# Substitutions in an antibody Fv against a Ferrimonas polyhydroxyalkanoic acid system protein

Target, the polyhydroxyalkanoic acid system protein from Ferrimonas: MTSIHIQRNHQMGHQGIRDLSERVASELAHRYQIRWRWQGNELRFKRAGASGLLLPETELITVQMKLGLVLMPMAKVIEIEIESQLDALLARQQV

Starting Fv, numbered sequentially along each chain: VH: EVKLEESGGGLVQPGGSLKLSCAASGFTGGIIYLSWVRQTPDKRLELVAATYLDYDFIYYPDSVKGRFTISRDRAKNTLYLQMSSLKSEDTAMYYCTRTVGSFNEMGTYWGQGTLVTVSA VL: DIVMTQSQKFMSTSVGDRVTVTCKASQNIGFEAAWYQQKPGQSPKGLIYSADDRESGVPDRFIGSGSGTDFTLTISNVQSGDLAEYFCQQQLSPPLTFGAGTKLELK

Backbone model:
Amino acid sequence: MTSIHIQRNHQMGHQGIRDLSERVASELAHRYQIRWRWQGNELRFKRAGASGLLLPETELITVQMKLGLVLMPMAKVIEIEIESQLDALLARQQV
Amino acid sequence: EVKLEESGGGLVQPGGSLKLSCAASGFTGGIIYLSWVRQTPDKRLELVAATYLDYDFIYYPDSVKGRFTISRDRAKNTLYLQMSSLKSEDTAMYYCTRTVGSFNEMGTYWGQGTLVTVSA
Amino acid sequence: DIVMTQSQKFMSTSVGDRVTVTCKASQNIGFEAAWYQQKPGQSPKGLIYSADDRESGVPDRFIGSGSGTDFTLTISNVQSGDLAEYFCQQQLSPPLTFGAGTKLELK
Repeated sequence: MTSIHIQRNHQMGHQGIRDLSERVASELAHRYQIRWRWQGNELRFKRAGASGLLLPETELITVQMKLGLVLMPMAKVIEIEIESQLDALLARQQV
Repeated sequence: EVKLEESGGGLVQPGGSLKLSCAASGFTGGIIYLSWVRQTPDKRLELVAATYLDYDFIYYPDSVKGRFTISRDRAKNTLYLQMSSLKSEDTAMYYCTRTVGSFNEMGTYWGQGTLVTVSA
Repeated sequence: DIVMTQSQKFMSTSVGDRVTVTCKASQNIGFEAAWYQQKPGQSPKGLIYSADDRESGVPDRFIGSGSGTDFTLTISNVQSGDLAEYFCQQQLSPPLTFGAGTKLELK
């Protein structure tokens, strides 16, 4: 089955990357009808055909996703899109 | 209105063959996952073949691998199941299904089923 | 293969009651669970996808819940037309396996 695992380094500190995580989740919720919530240190999210989490850490952010029945054939496209969005947001915050 | 209609079932002897058809109408847009699911006399459900309308993916469980072949005719909007080397345990009601997904919703649709009886 | 276990084969209820059908996955499937209703003599009908999202046209008294390995279908204000067999299915990884079913009957 298809899983997506993305990691990126950052220099925003733990609170900075948690704030970024909420901004990412809010933008994705608006654009892609994703529901999300915090569960401890994990920002967990869900939509039709996909679920996962963002794990913000002091110098690292991790995105993990599982793709189900409908979105499995789109896995590569989805991975590239998430990487692009994450990289763009990280670049804006670190400048 | 979406509609799936299976046909091609019947009585066949062990070792025989049948080809099932599933005609679809009323479906628009989205990613379409196509499958054949059988329901045995004890009411258990088992997926026996699956594919996508527009993507190159085919799945068979070990119970039918090498004996069943799924195919589709996109122009006729029809899904097929070629069954060969049939066994008594293949006796079941065979349903075709379509799972349609988009960014906003998913839905799985089932036909009325076609009965396959494998008996000596 | 991911095994979907519905531990109760039969459940008794009355019209107007609230009933909960359970389903356990043999491994974490996230939210990739679906529920189907099958009335006697009919083909299955989709009810729930993604654990808690209702398919179009499904009454709001059908409530899906759960994630990971533990999933439930709750039917509030049971109607006589809800007396059927209910199946769960995992939609994460082929083969997309089904539970053995739970038949809802009148007391």

Every structure and outcome here came from computational prediction, and none was measured in a laboratory.

## VH Y52->F

VH Y52->F, in CDR-H2, came out behind the starting design in the prediction. The tyrosine had hydrogen-bonded to the backbone of target L69 and lain against M72 and P73. Phenylalanine could not be placed reliably, perhaps because it lacks the hydroxyl that helped anchor the ring.

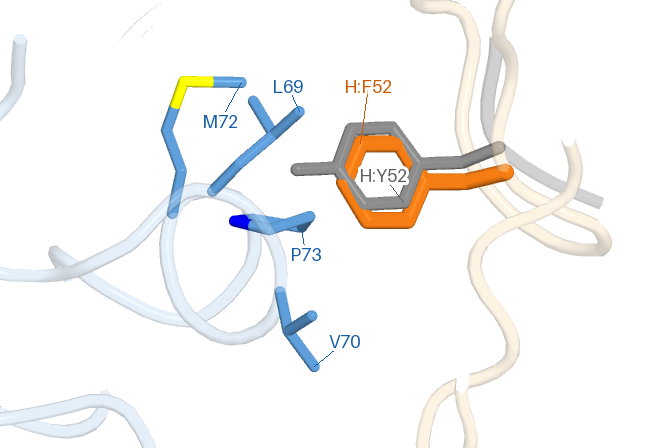
VH Y52->F, with the old side chain in gray, the new one in orange, and target L69, V70, M72 and P73 in blue. Only one of the repeated predictions is pictured each time, with dashes for its possible hydrogen bonds; the text counts only contacts that most of the models share.

## VH Y52->S

VH Y52->S was predicted to weaken binding greatly, and the mutant's pose was uncertain. Serine has a hydroxyl but is probably too short to reach the target L69 backbone or cover M72 and P73.

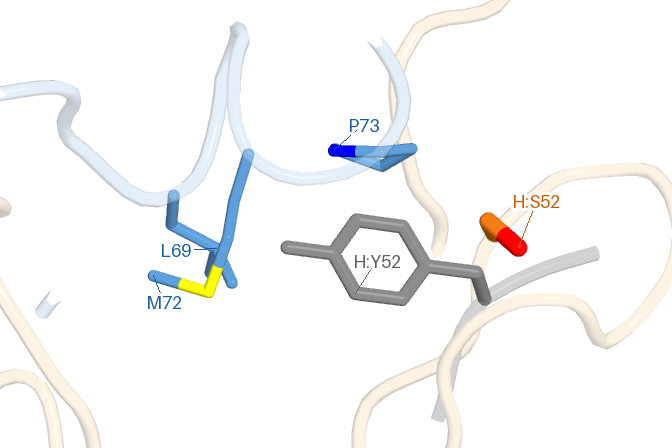
VH Y52->S beside target L69, M72 and P73.

## VL P94->F

With VL P94->F, in CDR-L3, the modelled interaction got stronger. Proline had only grazed target M1, whereas phenylalanine rested against M72, plausibly burying more nonpolar surface. This mutant became the best design so far.

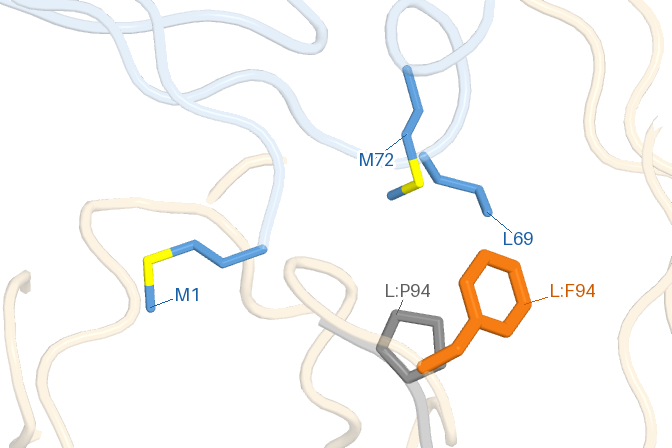
VL P94->F near target M1, L69 and M72.

## VH Y52->H

VH Y52->H fell far behind the best design so far in the prediction. Tyrosine had bonded to the target L69 backbone and touched P73, but histidine had no dependable placement. Its smaller, more polar ring may suit this hydrophobic loop poorly.

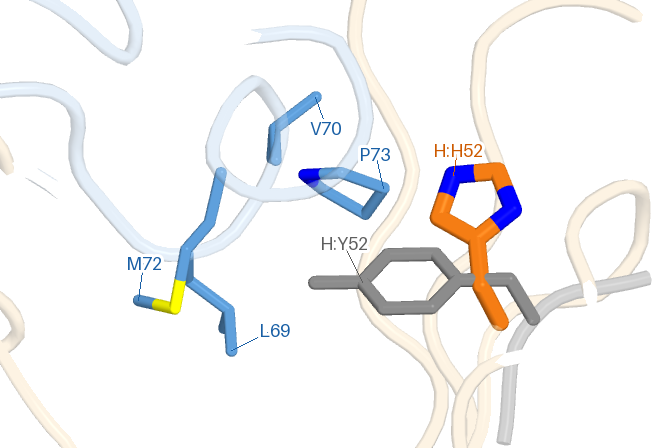
VH Y52->H with target L69, V70, M72 and P73.

## VH F57->I

VH F57->I, in CDR-H2, was predicted to be beneficial and was carried forward. Phenylalanine had by then no consistent contact with the target, while isoleucine met P73, suggesting that a compact, branched side chain fitted better. Elsewhere, VH I32 replaced VH I31 against target V70, VH I31 also left M74, and VL Y49 left A48.

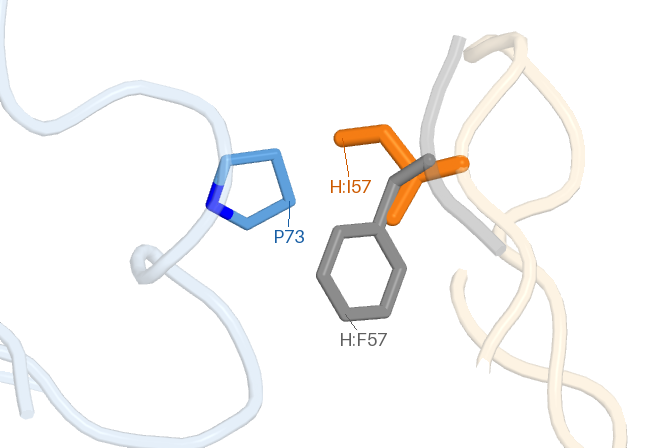
VH F57->I next to target P73.

## VL F31->W

VL F31->W, in CDR-L1, was far inferior by the score. Both rings lay against target K46 and S51, but VL D53 lost its salt bridge to K46, and the peripheral contacts that had shifted with VH I57 reverted. The bulkier indole may have disturbed the charge pairing around that lysine.

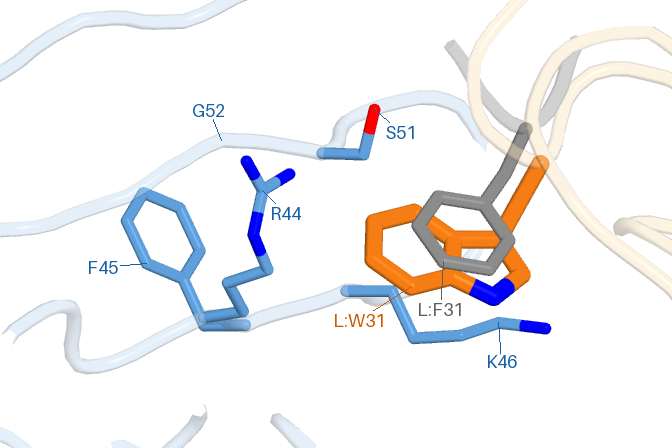
VL F31->W among target R44, F45, K46, S51 and G52.

## VH Y52->H and VL L92->I

Together, VH Y52->H and VL L92->I made the modelled interaction much weaker. Histidine kept contact with target P73 but lost both the hydrogen bond and the packing at L69. In CDR-L3, isoleucine touched target M1 and K66 just as leucine had. Histidine was the likelier cause, having already fared badly alone.

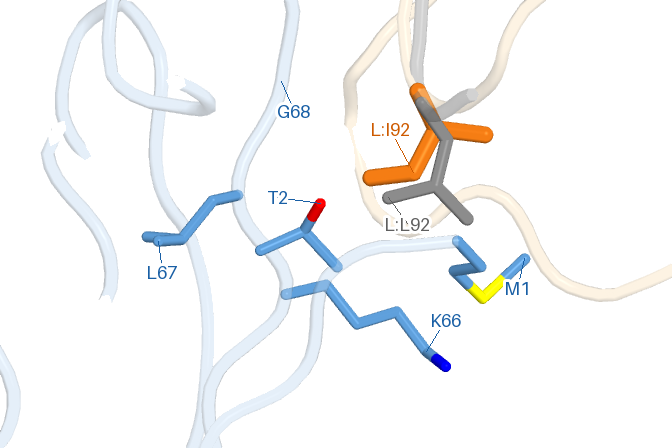
VL L92->I with target M1, T2, K66, L67 and G68.

## VH Y33->L and VH F103->G

The mutant combining VH Y33->L and VH F103->G came out ahead in the prediction and became the best design so far. In CDR-H1, leucine only skimmed target L69, where tyrosine had packed. In CDR-H3, glycine gave up the ring's contacts with target R31, Y32 and Q33 but kept the backbone hydrogen bond to R47.

VH N104 gained a hydrogen bond to the target A48 backbone, and VH I31 and T99 took over from VH I32 against V70. Removing bulk may have let the loops settle, although neither substitution was tested alone.

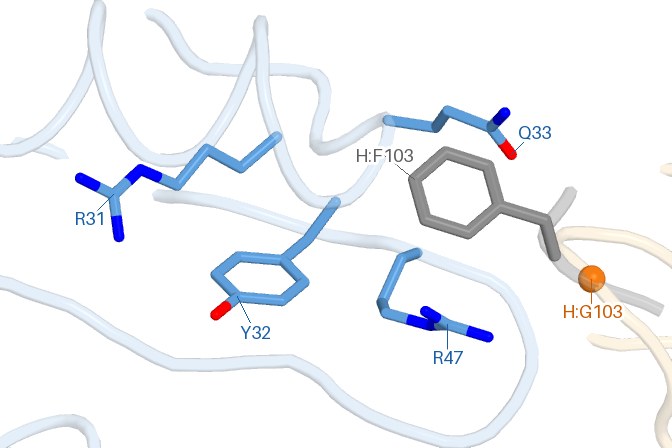
VH F103->G beside target R31, Y32, Q33 and R47.

## VH G103->K and VL D52->Y

Pairing VH G103->K with VL D52->Y was predicted to be deleterious. Lysine kept the backbone bond to target R47 and reached Q33, but VH N104 lost its bond to A48. In CDR-L2, aspartate had formed salt bridges with target R35 and K46, whereas tyrosine merely brushed K46. Losing that charge pairing was a plausible cause, though an added lysine near these basic residues may also have hurt.

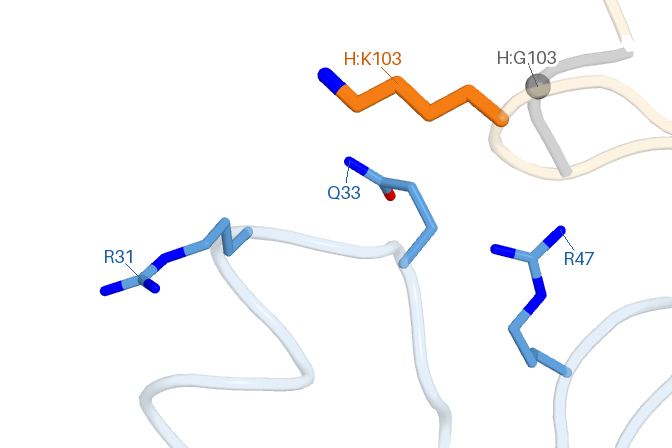
VH G103->K near target R31, Q33 and R47.

## VH Y55->F

VH Y55->F, in CDR-H2, was neutral in the prediction and was not kept. Both rings rested on target P73, and phenylalanine also reached M74. The hydroxyl apparently contributed little.

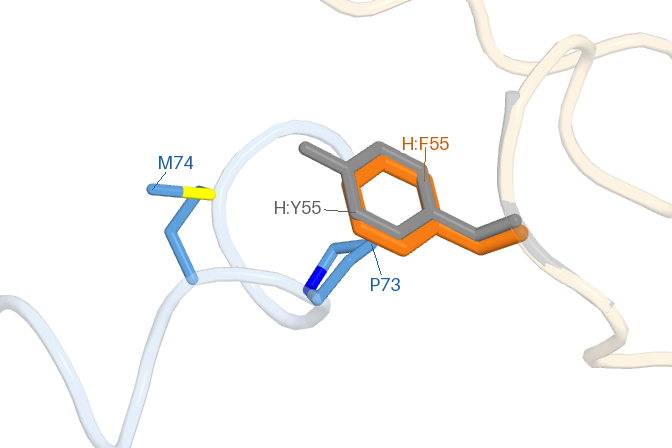
VH Y55->F against target P73 and M74.

## VH T99->D and VL E32->F

VH T99->D with VL E32->F was predicted to weaken binding. Aspartate retained threonine's contact with target V70, putting a charge in CDR-H3 beside a nonpolar side chain. In CDR-L1, phenylalanine kept glutamate's contacts with target G49 and G68 and spread onto A50, K66 and L67, but lost the hydrogen bond to the A50 backbone. The bond from VH N104 to target A48 also disappeared. Either substitution could have been responsible.

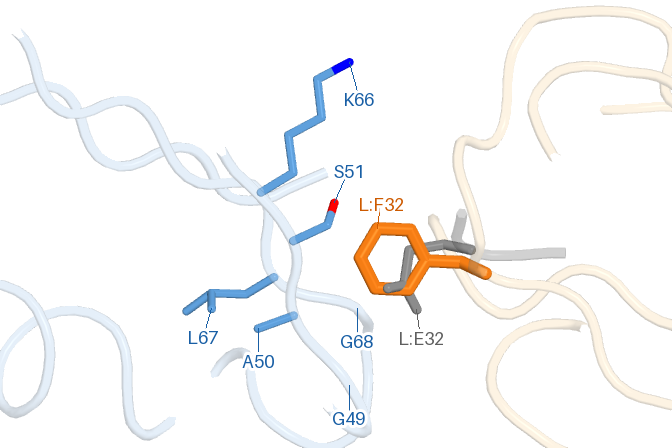
VL E32->F with target G49, A50, S51, K66, L67 and G68.

## VL L92->V

VL L92->V scored about level with the best design so far, which stayed in place. Leucine had only glancing contact with target M1 and K66 through L69, and valine settled against M1. This position seemed to carry little of the interface.

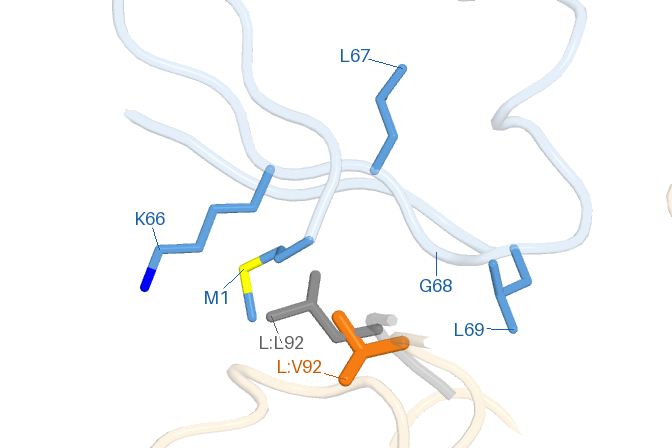
VL L92->V near target M1, K66, L67, G68 and L69.

## VH I31->M and VH Y52->R

With VH I31->M and VH Y52->R, predicted binding dropped sharply. Isoleucine in CDR-H1 had touched target V70, and tyrosine had engaged L69, M72 and P73, but neither replacement could be positioned with confidence. A flexible, charged arginine probably suited this nonpolar patch poorly, although the effect of methionine could not be separated.

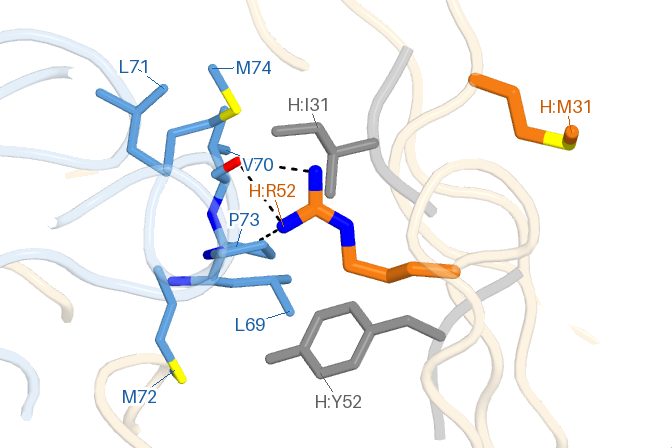
VH Y52->R and VH I31->M along target L69 through M74.

## VL F31->Y

VL F31->Y left the modelled interaction essentially unchanged and was not adopted. Tyrosine contacted target K46 and S51 as phenylalanine had, so there seemed to be room for a hydroxyl but no benefit from it.

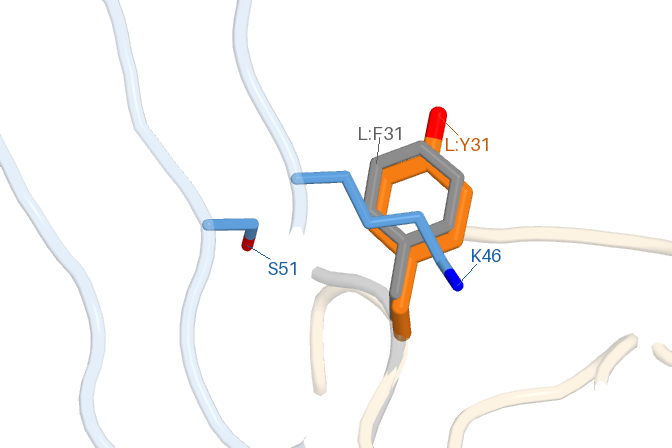
VL F31->Y beside target K46 and S51.

## VH Y52->F and VH G101->D

The combination of VH Y52->F and VH G101->D was predicted to be neutral and was not carried forward. Phenylalanine lost the bond and packing at target L69, but stayed on M72 and P73 and reached V70. In CDR-H3, where glycine had scarcely touched V70, aspartate formed a salt bridge with target R47 and contacted A48 and L71.

Meanwhile, the hydrogen bonds from VH G103 to target R47, VH N104 to A48 and VL E32 to A50 were lost. These losses may have offset the new salt bridge.

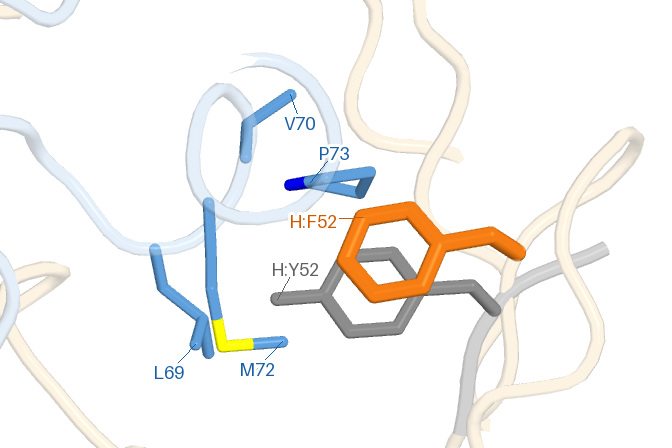
VH Y52->F with target L69, V70, M72 and P73.

## VL F31->M

VL F31->M came out neither ahead nor behind in the prediction, so phenylalanine stayed. Methionine maintained the contacts with target K46 and S51, suggesting that moderate hydrophobic bulk mattered more than aromaticity.

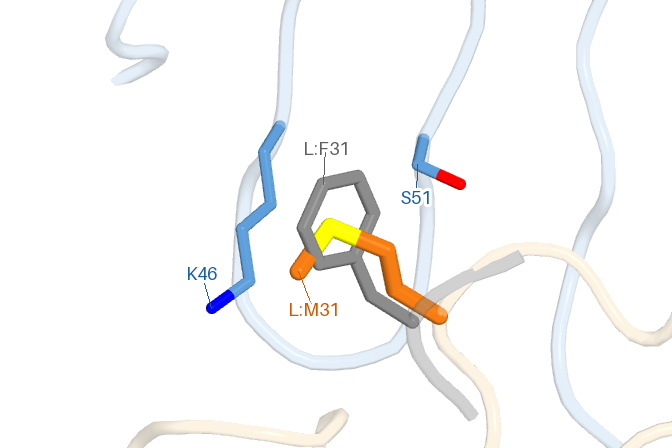
VL F31->M against target K46 and S51.

## VH Y52->F

Made alone in the best design so far, VH Y52->F was predicted to be neutral and was not kept. The ring again exchanged target L69 for V70 while staying on M72 and P73. The same substitution had been deleterious in the starting design, so the intervening changes may have made the hydroxyl dispensable. This result also implied that VH G101->D had added little overall.

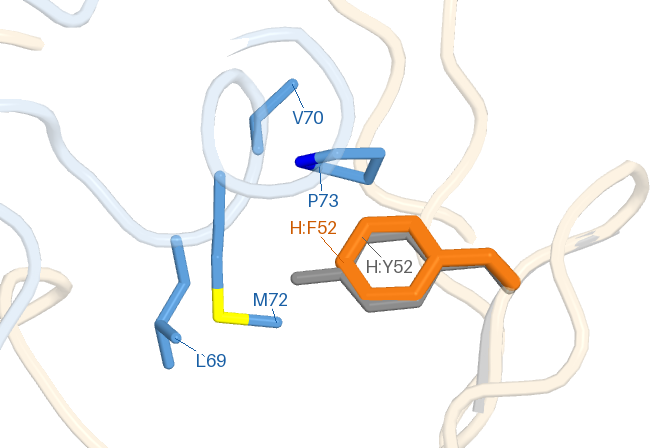
VH Y52->F near target L69, V70, M72 and P73.

## VH I57->L

VH I57->L made no clear difference to the score, and isoleucine was retained. Leucine touched target M72 and P73 more lightly, while VH I31 gained contact with M74. Either aliphatic shape appeared acceptable.

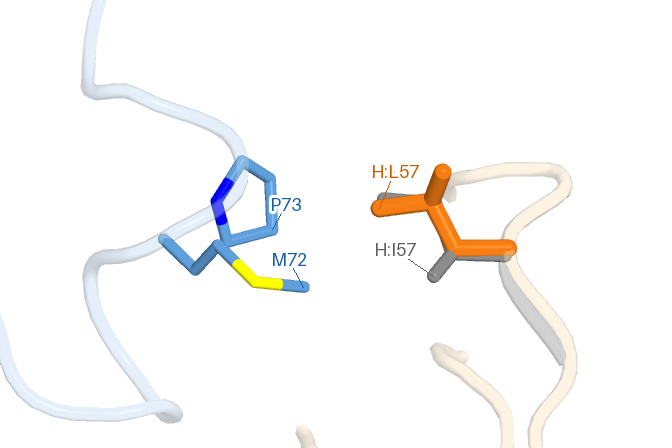
VH I57->L beside target M72 and P73.

## The final design

The best design overall carried VH Y33->L, VH F57->I, VH F103->G and VL P94->F. It came out far ahead of the start in the prediction, with a confidently modelled interface.

Its sequence: VH: EVKLEESGGGLVQPGGSLKLSCAASGFTGGIILLSWVRQTPDKRLELVAATYLDYDIIYYPDSVKGRFTISRDRAKNTLYLQMSSLKSEDTAMYYCTRTVGSGNEMGTYWGQGTLVTVSA VL: DIVMTQSQKFMSTSVGDRVTVTCKASQNIGFEAAWYQQKPGQSPKGLIYSADDRESGVPDRFIGSGSGTDFTLTISNVQSGDLAEYFCQQQLSFPLTFGAGTKLELK

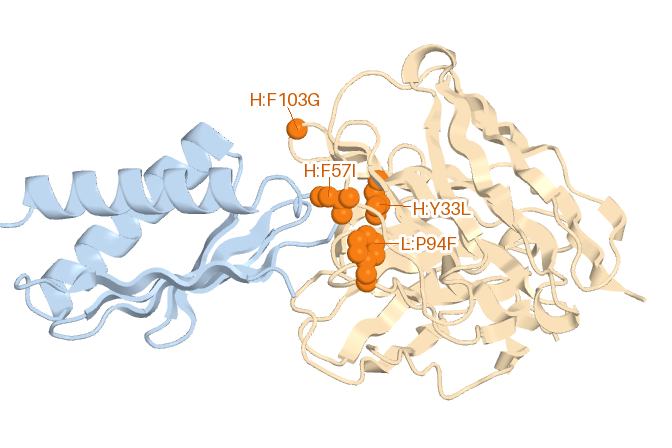
The final complex, with the target in pale blue, the Fv in pale orange and the side chains that differ from the start as orange spheres.

## What the target wants from a binder

The predictions favored hydrophobic coverage of the target loop from L69 to P73. VL F94 and L96 ended up against L69, VH I31, T99 and M106 against V70, and VH Y55 and I57 at the P73 end. VH 52 needed a six-membered aromatic ring: tyrosine was the safest choice, and phenylalanine matched it only in the improved design. VH 55 accepted either ring, while VH 57 favored an aliphatic side chain.

Target R35 and K46 were paired with acidic residues at VL D52 and D53. Beside them, VL 31 accepted phenylalanine, tyrosine or methionine. Hydrogen bonds to the target backbone completed the interface, from VH N104 to Q33 and A48, VL S50 to G49, VL E32 to A50, and VH Y52 and VL Q91 to L69. Leucine at VH 33 and glycine at VH 103 were favored as a pair.

The predictions argued against serine or histidine at VH 52 and tryptophan at VL 31. Arginine at VH 52, lysine at VH 103, aspartate at VH 99 and aromatic replacements for VL E32 or D52 were also suspect, though each appeared only alongside another substitution.